The problem at this site is one of mixed chemistry. Two exposed tryptophans and a methionine offer a greasy, aromatic surface, but lysine, glutamate and polar backbone lie close by, so a binder must bury the first without leaving the second unanswered. The target is the TraP protein from Gammaproteobacteria, shown here as a sequence that may be one domain of it. The structures and the outcomes below are all computed: they come from a model's own judgement of the interface, and nothing was measured.

Target sequence: MNRTAIQRLSETIKTQGVAQQALQQQLAEAQAQNSVLSARVSFLEGRPGAMTTTQQASKPVAKARSPLNGMRVQAIQNGMAWVYWQDKTWAVSPGEKLGQVTVTGINPQAREVLTSAGTIK

Starting minibinder, 92 residues: SPEFERIMRMFDIMSNMHMQLKAMRAKLGPKSPEAAKTFRELFGLLNELASNWRDPKKARKIAREMIRLAKTLGPKMKPLIKLLESFMRELN

Predicted complex (target, then binder):
């Protein structure tokens, strides 16, 4: 490998590193705004904004659907959660049931509700 | 945004209602089958309130029914009634 080519690759990597740091800061700010927007979408119910999250490449519906299908965390406050499901918003706490699952815990940092059948997000 | 903060306050108030309902059901619910039934209705109405907060007319109607039911359980339910009044003040 040419020594001059190695030096130019190093300079390119350094310049990309600075640009990458700036983009990472923008990503962190966008992720913070996205977290706020996600809370707003959860409060505004599953309207078109929430449906854009269903455009992620998900597999076709399998015959054995998760009992969590259709459940979304709308809000978590004070050790409880508000879960959107079946066009309604349900209050749940650890130990309570929603449909066929029992809530086993609430993770407010991750905006997740832990259940007997997996995690609601 | 002021609108988002209002919505967050509404859900904070409803979460406090849920906590109050659980505490008061534990205290008052075992005293009679009528009290236990009233708490079941109140929990159901709270879920309906949380499902209909975007419709101020319907949300007010639900909140007023909850106040009426809470009054039948006695003066210990006054903190819930105050939360319901605060919630209605946040509606458009």
């Amino acid at each position: 490998m040419n020594r001059t080519a190695i030096q130019r690759l190093s300079e390119t990597i350094k310049t990309q590193g600075v640009a990458q740091q700036a983009l990472q800061q923008q990503l962190a700010e966008a992720q913070a705004q996205n977290s706020v927007l996600s809370a707003r979408v959860s409060f505004l119910e599953g309207r078109p904004g929430a449906m854009t999250t269903t455009q992620q490449a998900s597999k076709p519906v399998a015959k054995a659907r998760s009992p969590l299908n259709g459940m979304r965390v709308q809000a978590i406050q004070n050790g409880m959660a508000w879960v959107y499901w079946q066009d309604k918003t349900w209050a749940v706490s650890p130990g309570e049931k929603l449909g066929q699952v029992t809530v086993t815990g609430i993770n407010p940092q991750a905006r997740e509700v832990l259940t007997s059948a997996g995690t609601i997000k | 945004s002021p609108e988002f903060e209002r919505i967050m306050r509404m859900f904070d108030i409803m979460s406090n209602m849920h906590m109050q309902l659980k505490a008061m059901r534990a205290k008052l619910g075992p005293k009679s089958p009528e009290a236990a039934k009233t708490f079941r209705e109140l929990f159901g109405l709270l879920n309906e309130l949380a499902s209909n907060w975007r419709d101020p007319k319907k949300a007010r109607k639900i909140a007023r029914e909850m106040i009426r039911l809470a009054k039948t359980l006695g003066p210990k339910m006054k903190p819930l009634i105050k939360l319901l009044e605060s919630f209605m003040r946040e509606l458009n």

On the target, Trp82, Trp90 and Met80 sit in strands, with Lys88 and Glu96 nearby. Asn78, Gly79 and Ser93 lie in loops, while Val36, Ala39 and Arg40 belong to a helix. The binder met this surface mainly with its first two helices. Each variant below carried two replacements and was compared with the incumbent, the best design so far.

## Variant 1: Ile7→Val and Ser51→Asn

Ile7, in the binder's helix 1, had no steady contact with the target. Ser51, in helix 2, packed against target Lys88, and its side chain hydrogen-bonded to the backbone of Thr89.

The variant heavily underperformed the starting design in silico, which remained the incumbent. The model settled on no reliable placement, so there were no new contacts to read. Asparagine is also polar but larger than serine, and may have fitted poorly beside Lys88; the pairing leaves that unproven.

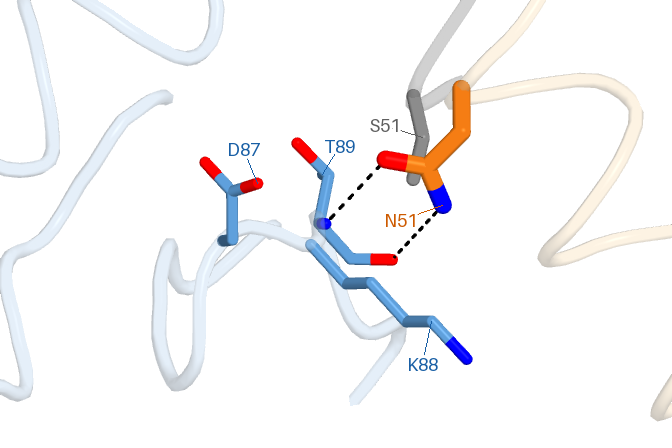
Ser51→Asn in close-up, with the old side chain gray, the new one orange and target residues Asp87, Lys88 and Thr89 blue. Each close-up shows one of several predicted models, with close polar atoms joined by dashes; some don't hold up in repeat predictions, and the text doesn't count them.

## Variant 2: Phe11→Met and Asn16→Leu

Both positions are in helix 1. Phe11 packed on target Gln74 and Trp82, and Asn16 hydrogen-bonded to Asn78.

This pair was predicted to be deleterious, by a plain margin, and was dropped. Met11 kept Trp82 but lost Gln74, while Leu16 only grazed Gln24 and Asn78. The binder shifted, and Ser15 exchanged its hydrogen bond to Trp82 for one to Asn78. One likely factor is that leucine's side chain cannot hydrogen-bond to Asn78 as asparagine's can.

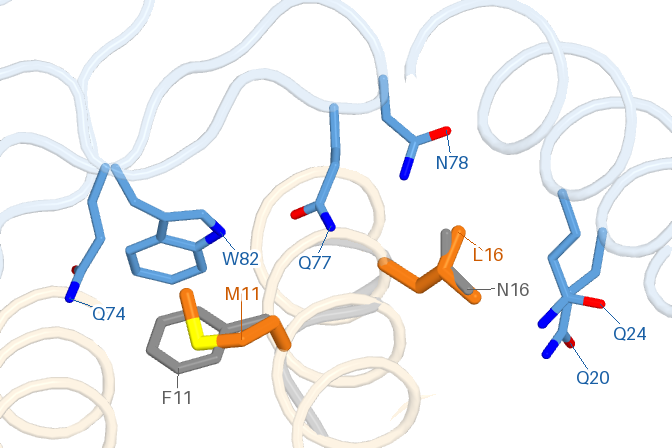
Phe11→Met and Asn16→Leu near target residues Gln20, Gln24, Gln74, Gln77, Asn78 and Trp82, with the old binder laid onto the new pose.

## Variant 3: Leu46→Phe and Ala50→Val

Here both replacements enlarged side chains in helix 2. Leu46 packed on target Trp82; Ala50 packed on Trp82 and Thr89.

In silico, the variant fell far behind the incumbent, which stayed in place. No dependable pose emerged. Added bulk at two positions facing the same tryptophan may have been too much to accommodate, though the test cannot say which one mattered.

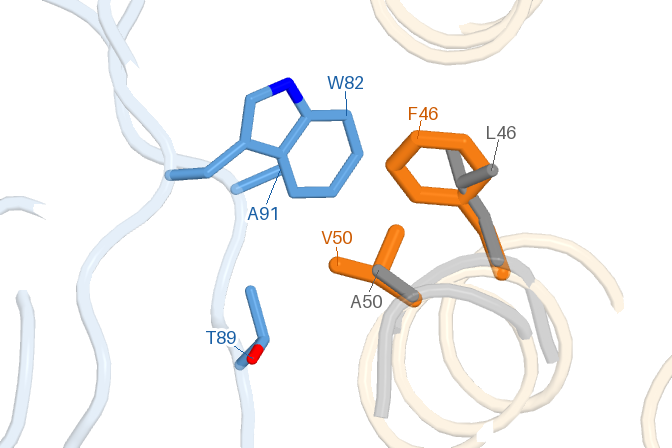
Leu46→Phe and Ala50→Val beside target residues Trp82, Thr89 and Ala91, with the variant laid onto the earlier design's pose.

## Variant 4: Asn16→Glu and His18→Tyr

Back in helix 1, Asn16 hydrogen-bonded to target Asn78, and His18 packed on Met80 and Ala91.

The variant outperformed the incumbent in silico by a plain margin and replaced it. Glu16 made only slight contact with Asn78. Tyr18 kept Met80 and Ala91, extended to Val92 and Ser93, and hydrogen-bonded to Ser93. Ser15 and Met19 gained packing on Asn78 and Met80 respectively, although Lys22 lost its salt bridge with Glu96. Tyrosine's larger ring and its hydroxyl probably suit a patch that is both greasy and polar.

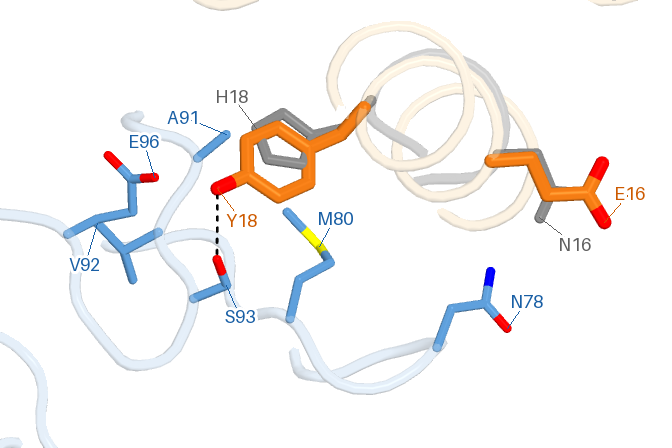
Asn16→Glu and His18→Tyr near target residues Asn78, Met80, Ala91, Val92, Ser93 and Glu96.

## Variant 5: Met19→Phe and Trp53→Arg

Met19, in helix 1, packed on target Gly79 and Met80. Trp53, in a loop after helix 2, had no steady partner on the target.

This pair was predicted to be beneficial, again plainly, and became the incumbent. Phe19 packed on Asn78 and Met80, while Arg53 hydrogen-bonded to Gln74 and Thr89. Phe11 gained packing on Ala75, and the salt bridge between Lys22 and Glu96 returned; Ser15 lost contacts with Gln77 and Asn78. An aromatic ring against Met80 and a polar group near Gln74 are both plausible contributors, but they were not tested apart.

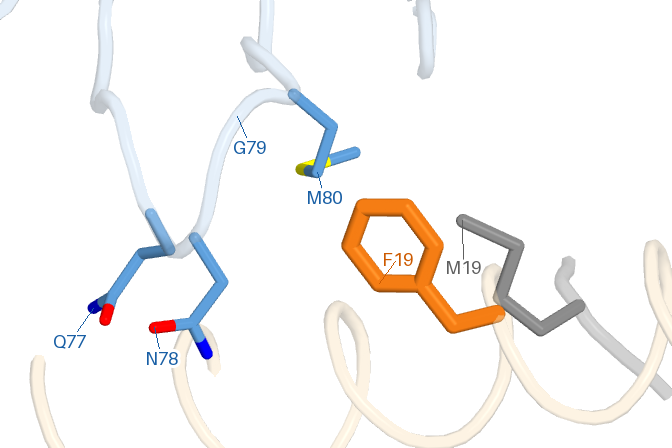
Met19→Phe near target residues Gln77, Asn78, Gly79 and Met80.

## Variant 6: Met17→Ile and Ala36→Glu

Neither Met17, in helix 1, nor Ala36, in helix 2, had a steady contact with the target.

The variant was predicted to be neutral, and the incumbent was kept. Ile17 and Glu36 made no steady contact either, which probably explains why so little changed.

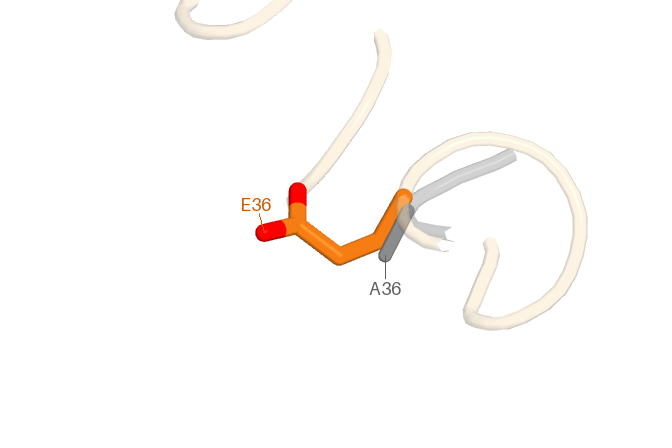
Ala36→Glu, with the old binder laid onto the new pose and no target residue close enough to be drawn.

## Variant 7: Leu46→Glu and Glu48→Met

In helix 2, Leu46 packed on target Trp82, and Glu48 formed a salt bridge with Lys88.

The in silico result was a large loss, so the incumbent stood. The model found no trustworthy arrangement. The pair put a charge where a greasy side chain had met tryptophan, and removed the charge that had answered a lysine; either change could plausibly hurt.

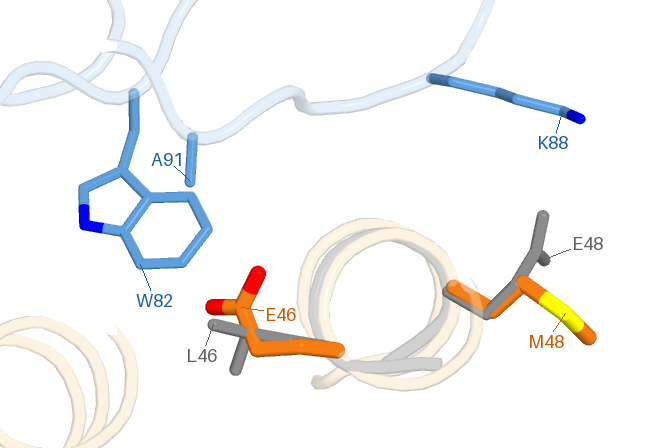
Leu46→Glu and Glu48→Met beside target residues Trp82, Lys88 and Ala91, with the variant laid onto the earlier design's pose.

## Variant 8: Phe11→Leu and Ser15→Asn

In helix 1 of the incumbent, Phe11 packed on target Ala75 and Trp82. Ser15 packed on Gln77 and Met80 and hydrogen-bonded to Trp82.

Far from improving matters, this pair was predicted to be strongly deleterious and was set aside. The pose shifted: Leu11 now met target Ala39, Arg40 and Phe43, and Asn15 only brushed Val36. Polar links from Tyr18 and Lys22 to Glu96, and from Arg53 to Gln74, disappeared. Leucine lacks phenylalanine's aromatic ring, which may have weakened the hold on Trp82.

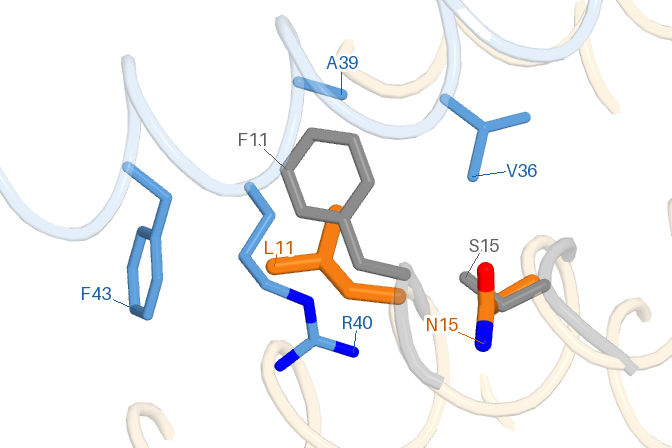
Phe11→Leu and Ser15→Asn near target residues Val36, Ala39, Arg40 and Phe43, with the old binder laid onto the new pose.

## Variant 9: Leu46→Phe and Arg53→Asp

Leu46 packed on target Trp82, while Arg53 hydrogen-bonded to Gln74 and Thr89.

The variant underperformed in silico by a wide margin, leaving the incumbent unchanged. Phe46 packed on both Trp82 and Ala91, but Asp53 had no steady contact. With a shift in pose, Ser15 lost Met80 and Trp82, and Tyr18 lost its hydrogen bond to Glu96. Extra packing at position 46 evidently did not make up for the other losses, of which Arg53's hydrogen bonds were one.

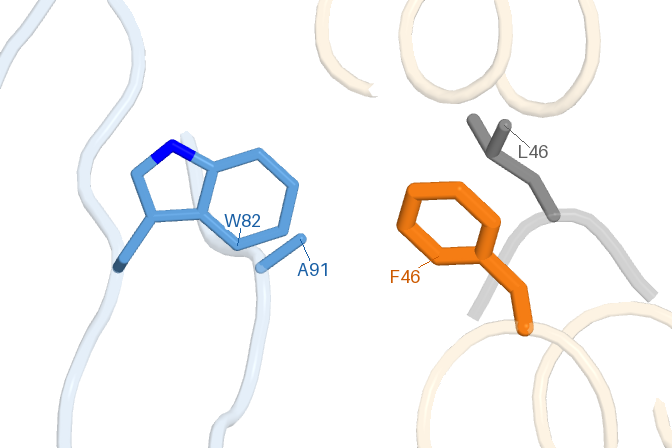
Leu46→Phe near target residues Trp82 and Ala91.

## Variant 10: Phe11→Gln and Phe19→Asn

Two helix 1 aromatics were replaced by polar side chains. Phe11 packed on target Ala75 and Trp82, and Phe19 on Asn78 and Met80.

A large predicted loss followed, and the incumbent held. The binder adopted a different pose, in which Gln11 packed on Trp90 and hydrogen-bonded to the backbone of Ala91, while Asn19 scarcely met Thr89. Losing two greasy rings from a largely greasy surface is the likely cost, although their shares cannot be separated.

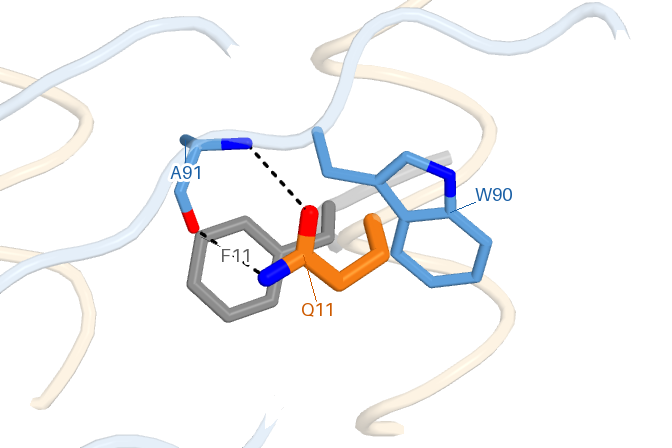
Phe11→Gln near target residues Trp90 and Ala91, with the old binder laid onto the new pose.

## Variant 11: Ser15→Ile and Ala50→Ile

Ser15 packed on target Gln77 and Met80 and hydrogen-bonded to Trp82. Across in helix 2, Ala50 packed on Trp82 and Thr89.

The pair was predicted to be deleterious, by a large margin, and was not carried forward. Ile15 packed on Gln77 and Trp82; Ile50 kept its partners and added Phe43. Yet the pose shifted, and both Tyr18 and Lys22 lost their links to Glu96. Bulkier side chains at these two positions may have pushed the helices out of register with the polar contacts.

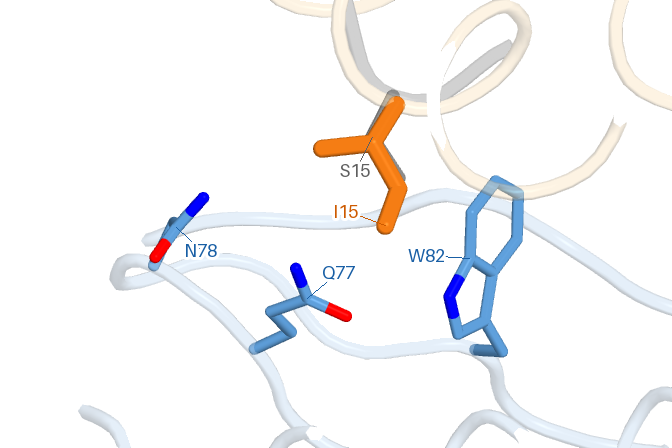
Ser15→Ile near target residues Gln77, Asn78 and Trp82, with the old binder laid onto the new pose.

## Variant 12: Lys22→Glu and Leu46→Asn

Lys22, in helix 1, hydrogen-bonded to target Ser93 and formed a salt bridge with Glu96. Leu46 packed on Trp82.

This variant ended far below the incumbent in silico, with no pose the model could support. Glu22 would set like charge against Glu96, a probable penalty, but Asn46 also gave up greasy surface, so the blame remains shared.

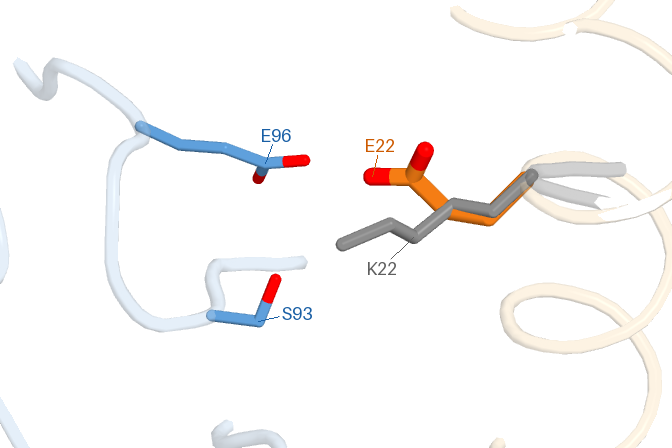
Lys22→Glu beside target residues Ser93 and Glu96, with the variant laid onto the earlier design's pose.

## Variant 13: Phe4→Ile and Ser15→Lys

Phe4, near the start of helix 1, packed on target Ala39 and Arg40. Ser15 packed on Gln77 and Met80 and hydrogen-bonded to Trp82.

The replacements were predicted to be strongly deleterious together, and the incumbent stayed. Again the model offered no dependable placement. Lysine is much longer than serine and charged, so it may have been hard to fit close to Met80 and Trp82.

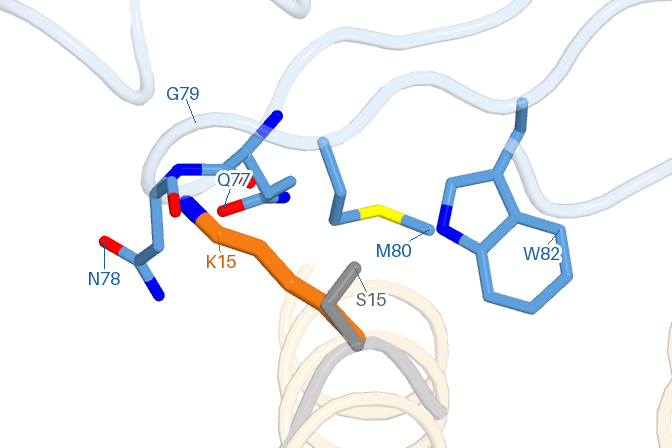
Ser15→Lys beside target residues Gln77, Asn78, Gly79, Met80 and Trp82, with the variant laid onto the earlier design's pose.

## Variant 14: Phe11→His and Phe19→Tyr

Phe11 packed on target Ala75 and Trp82, and Phe19 on Asn78 and Met80. Both replacements kept an aromatic ring but added polarity.

In silico, the variant underperformed badly and was discarded. Tyr19 kept its packing and gained hydrogen bonds to the backbone of Asn78, Gly79 and Met80. His11, however, packed only on Gln77, and Ser15 lost its hydrogen bond to Trp82. The loss of Phe11's greasy contacts may have outweighed the gains, but the contacts do not fully explain so large a drop.

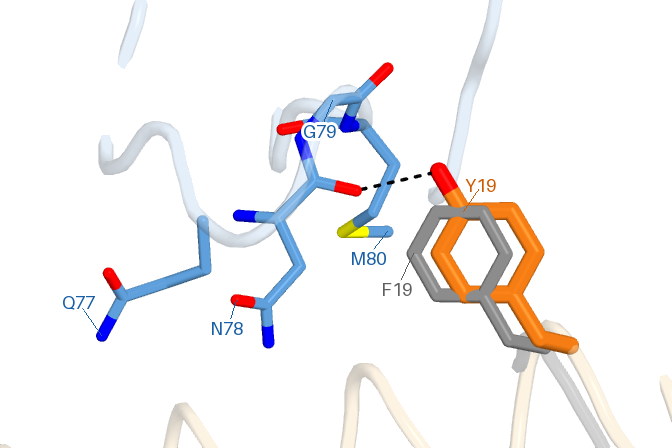
Phe19→Tyr near target residues Gln77, Asn78, Gly79 and Met80.

## Variant 15: Leu46→Ile and Glu48→Arg

Leu46 packed on target Trp82, and Glu48 formed a salt bridge with Lys88.

The pair was predicted to be deleterious, plainly rather than drastically, so the incumbent remained. Ile46 still packed on Trp82, whereas Arg48 had no steady contact. Placing a positive charge near Lys88, where a negative one had been, is the likelier reason.

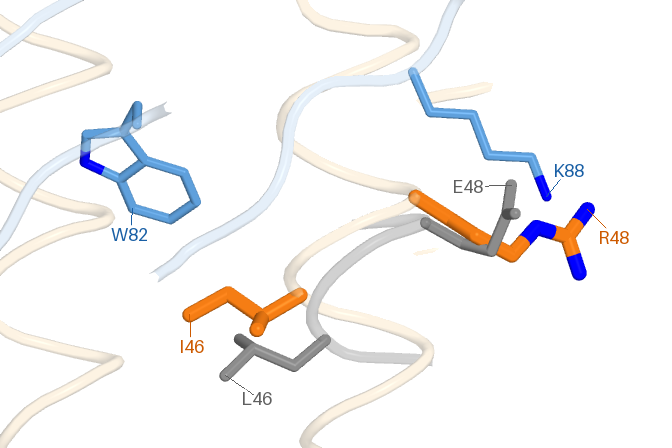
Leu46→Ile and Glu48→Arg near target residues Trp82 and Lys88.

## Variant 16: Lys22→Pro and Glu48→Pro

Lys22 hydrogen-bonded to target Ser93 and formed a salt bridge with Glu96; Glu48 formed one with Lys88. Each sat within a helix.

The variant fell far short of the incumbent in silico, and no reliable pose was found. Proline commonly disrupts helices and carries no charge, so both the scaffold and the salt bridges were probably compromised.

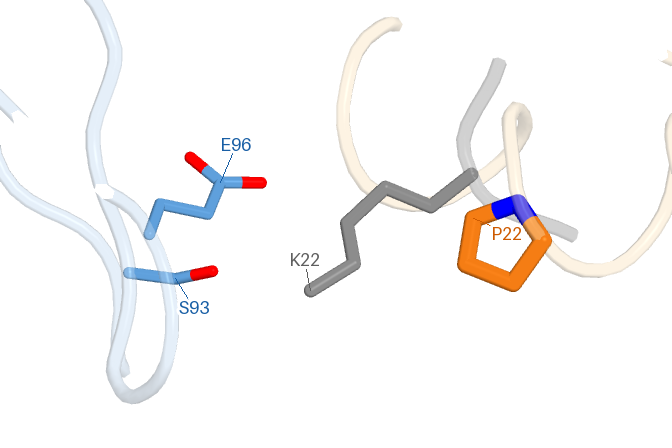
Lys22→Pro beside target residues Ser93 and Glu96, with the variant laid onto the earlier design's pose.

## Variant 17: Arg25→Lys and Asn47→Leu

Arg25, in helix 1, had no steady contact with the target. Asn47, in helix 2, packed on Trp90, and its side chain hydrogen-bonded to the backbone of Ala91.

A large predicted loss left the incumbent in place, and the model could not place the variant with confidence. Leucine's side chain cannot form the hydrogen bond that asparagine made, which is a plausible cause.

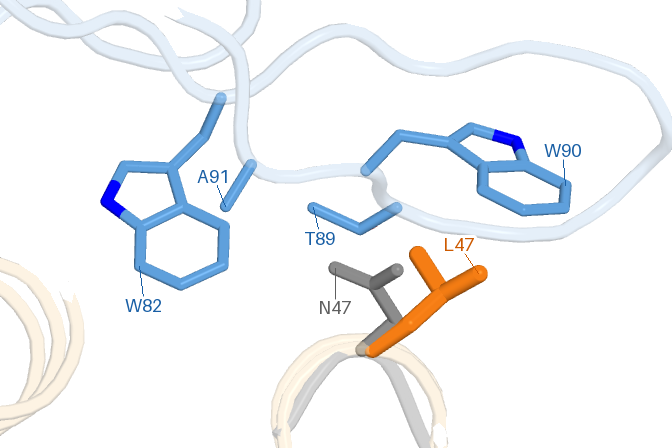
Asn47→Leu beside target residues Trp82, Thr89, Trp90 and Ala91, with the variant laid onto the earlier design's pose.

## The final design

The overall best was the fifth variant, which combined Asn16→Glu, His18→Tyr, Met19→Phe and Trp53→Arg. It outperformed the starting design in silico by a large margin.

Final binder sequence: SPEFERIMRMFDIMSEMYFQLKAMRAKLGPKSPEAAKTFRELFGLLNELASNRRDPKKARKIAREMIRLAKTLGPKMKPLIKLLESFMRELN

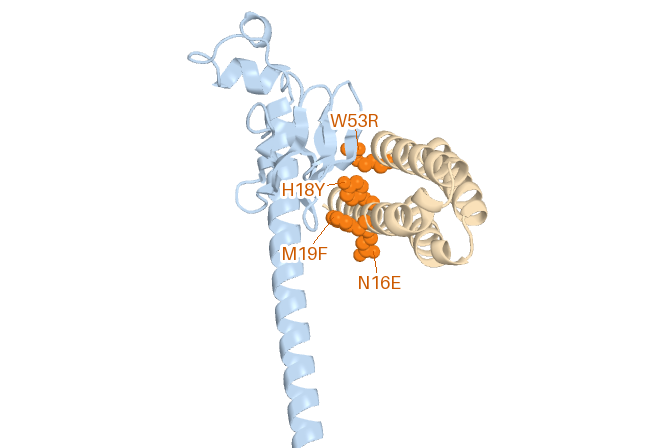
The whole final complex, with the target pale blue, the binder pale orange and the side chains that differ from the start shown as orange spheres.

## What this target wants from a binder

The predictions favored a greasy core with polar contacts around it. In the final model, Phe11, Met14, Leu46 and Ala50 packed on the target's Trp82, while Tyr18 and Phe19 covered Met80. At position 11, methionine, leucine, glutamine and histidine all came with losses, so phenylalanine looks the safest choice. Position 46 seemed to want leucine: phenylalanine, glutamate, asparagine and isoleucine all appeared in losing pairs. Positions 15 and 50 appeared to call for small side chains, since every larger one tried there accompanied a large loss.

Around that core, charge should be matched: a positive side chain at 22 for target Glu96, and a negative one at 48 for Lys88. Asn47 and Ser51 supplied hydrogen bonds to the target's backbone, and Arg53 reached Gln74 and Thr89. Tyrosine at 18 offered packing and hydrogen bonding together.

What to avoid, on this evidence, is reversed charge, proline within the helices, and added bulk beside Trp82. Because every variant carried two replacements, these remain lessons about pairs, and single replacements would be needed to confirm each position's share.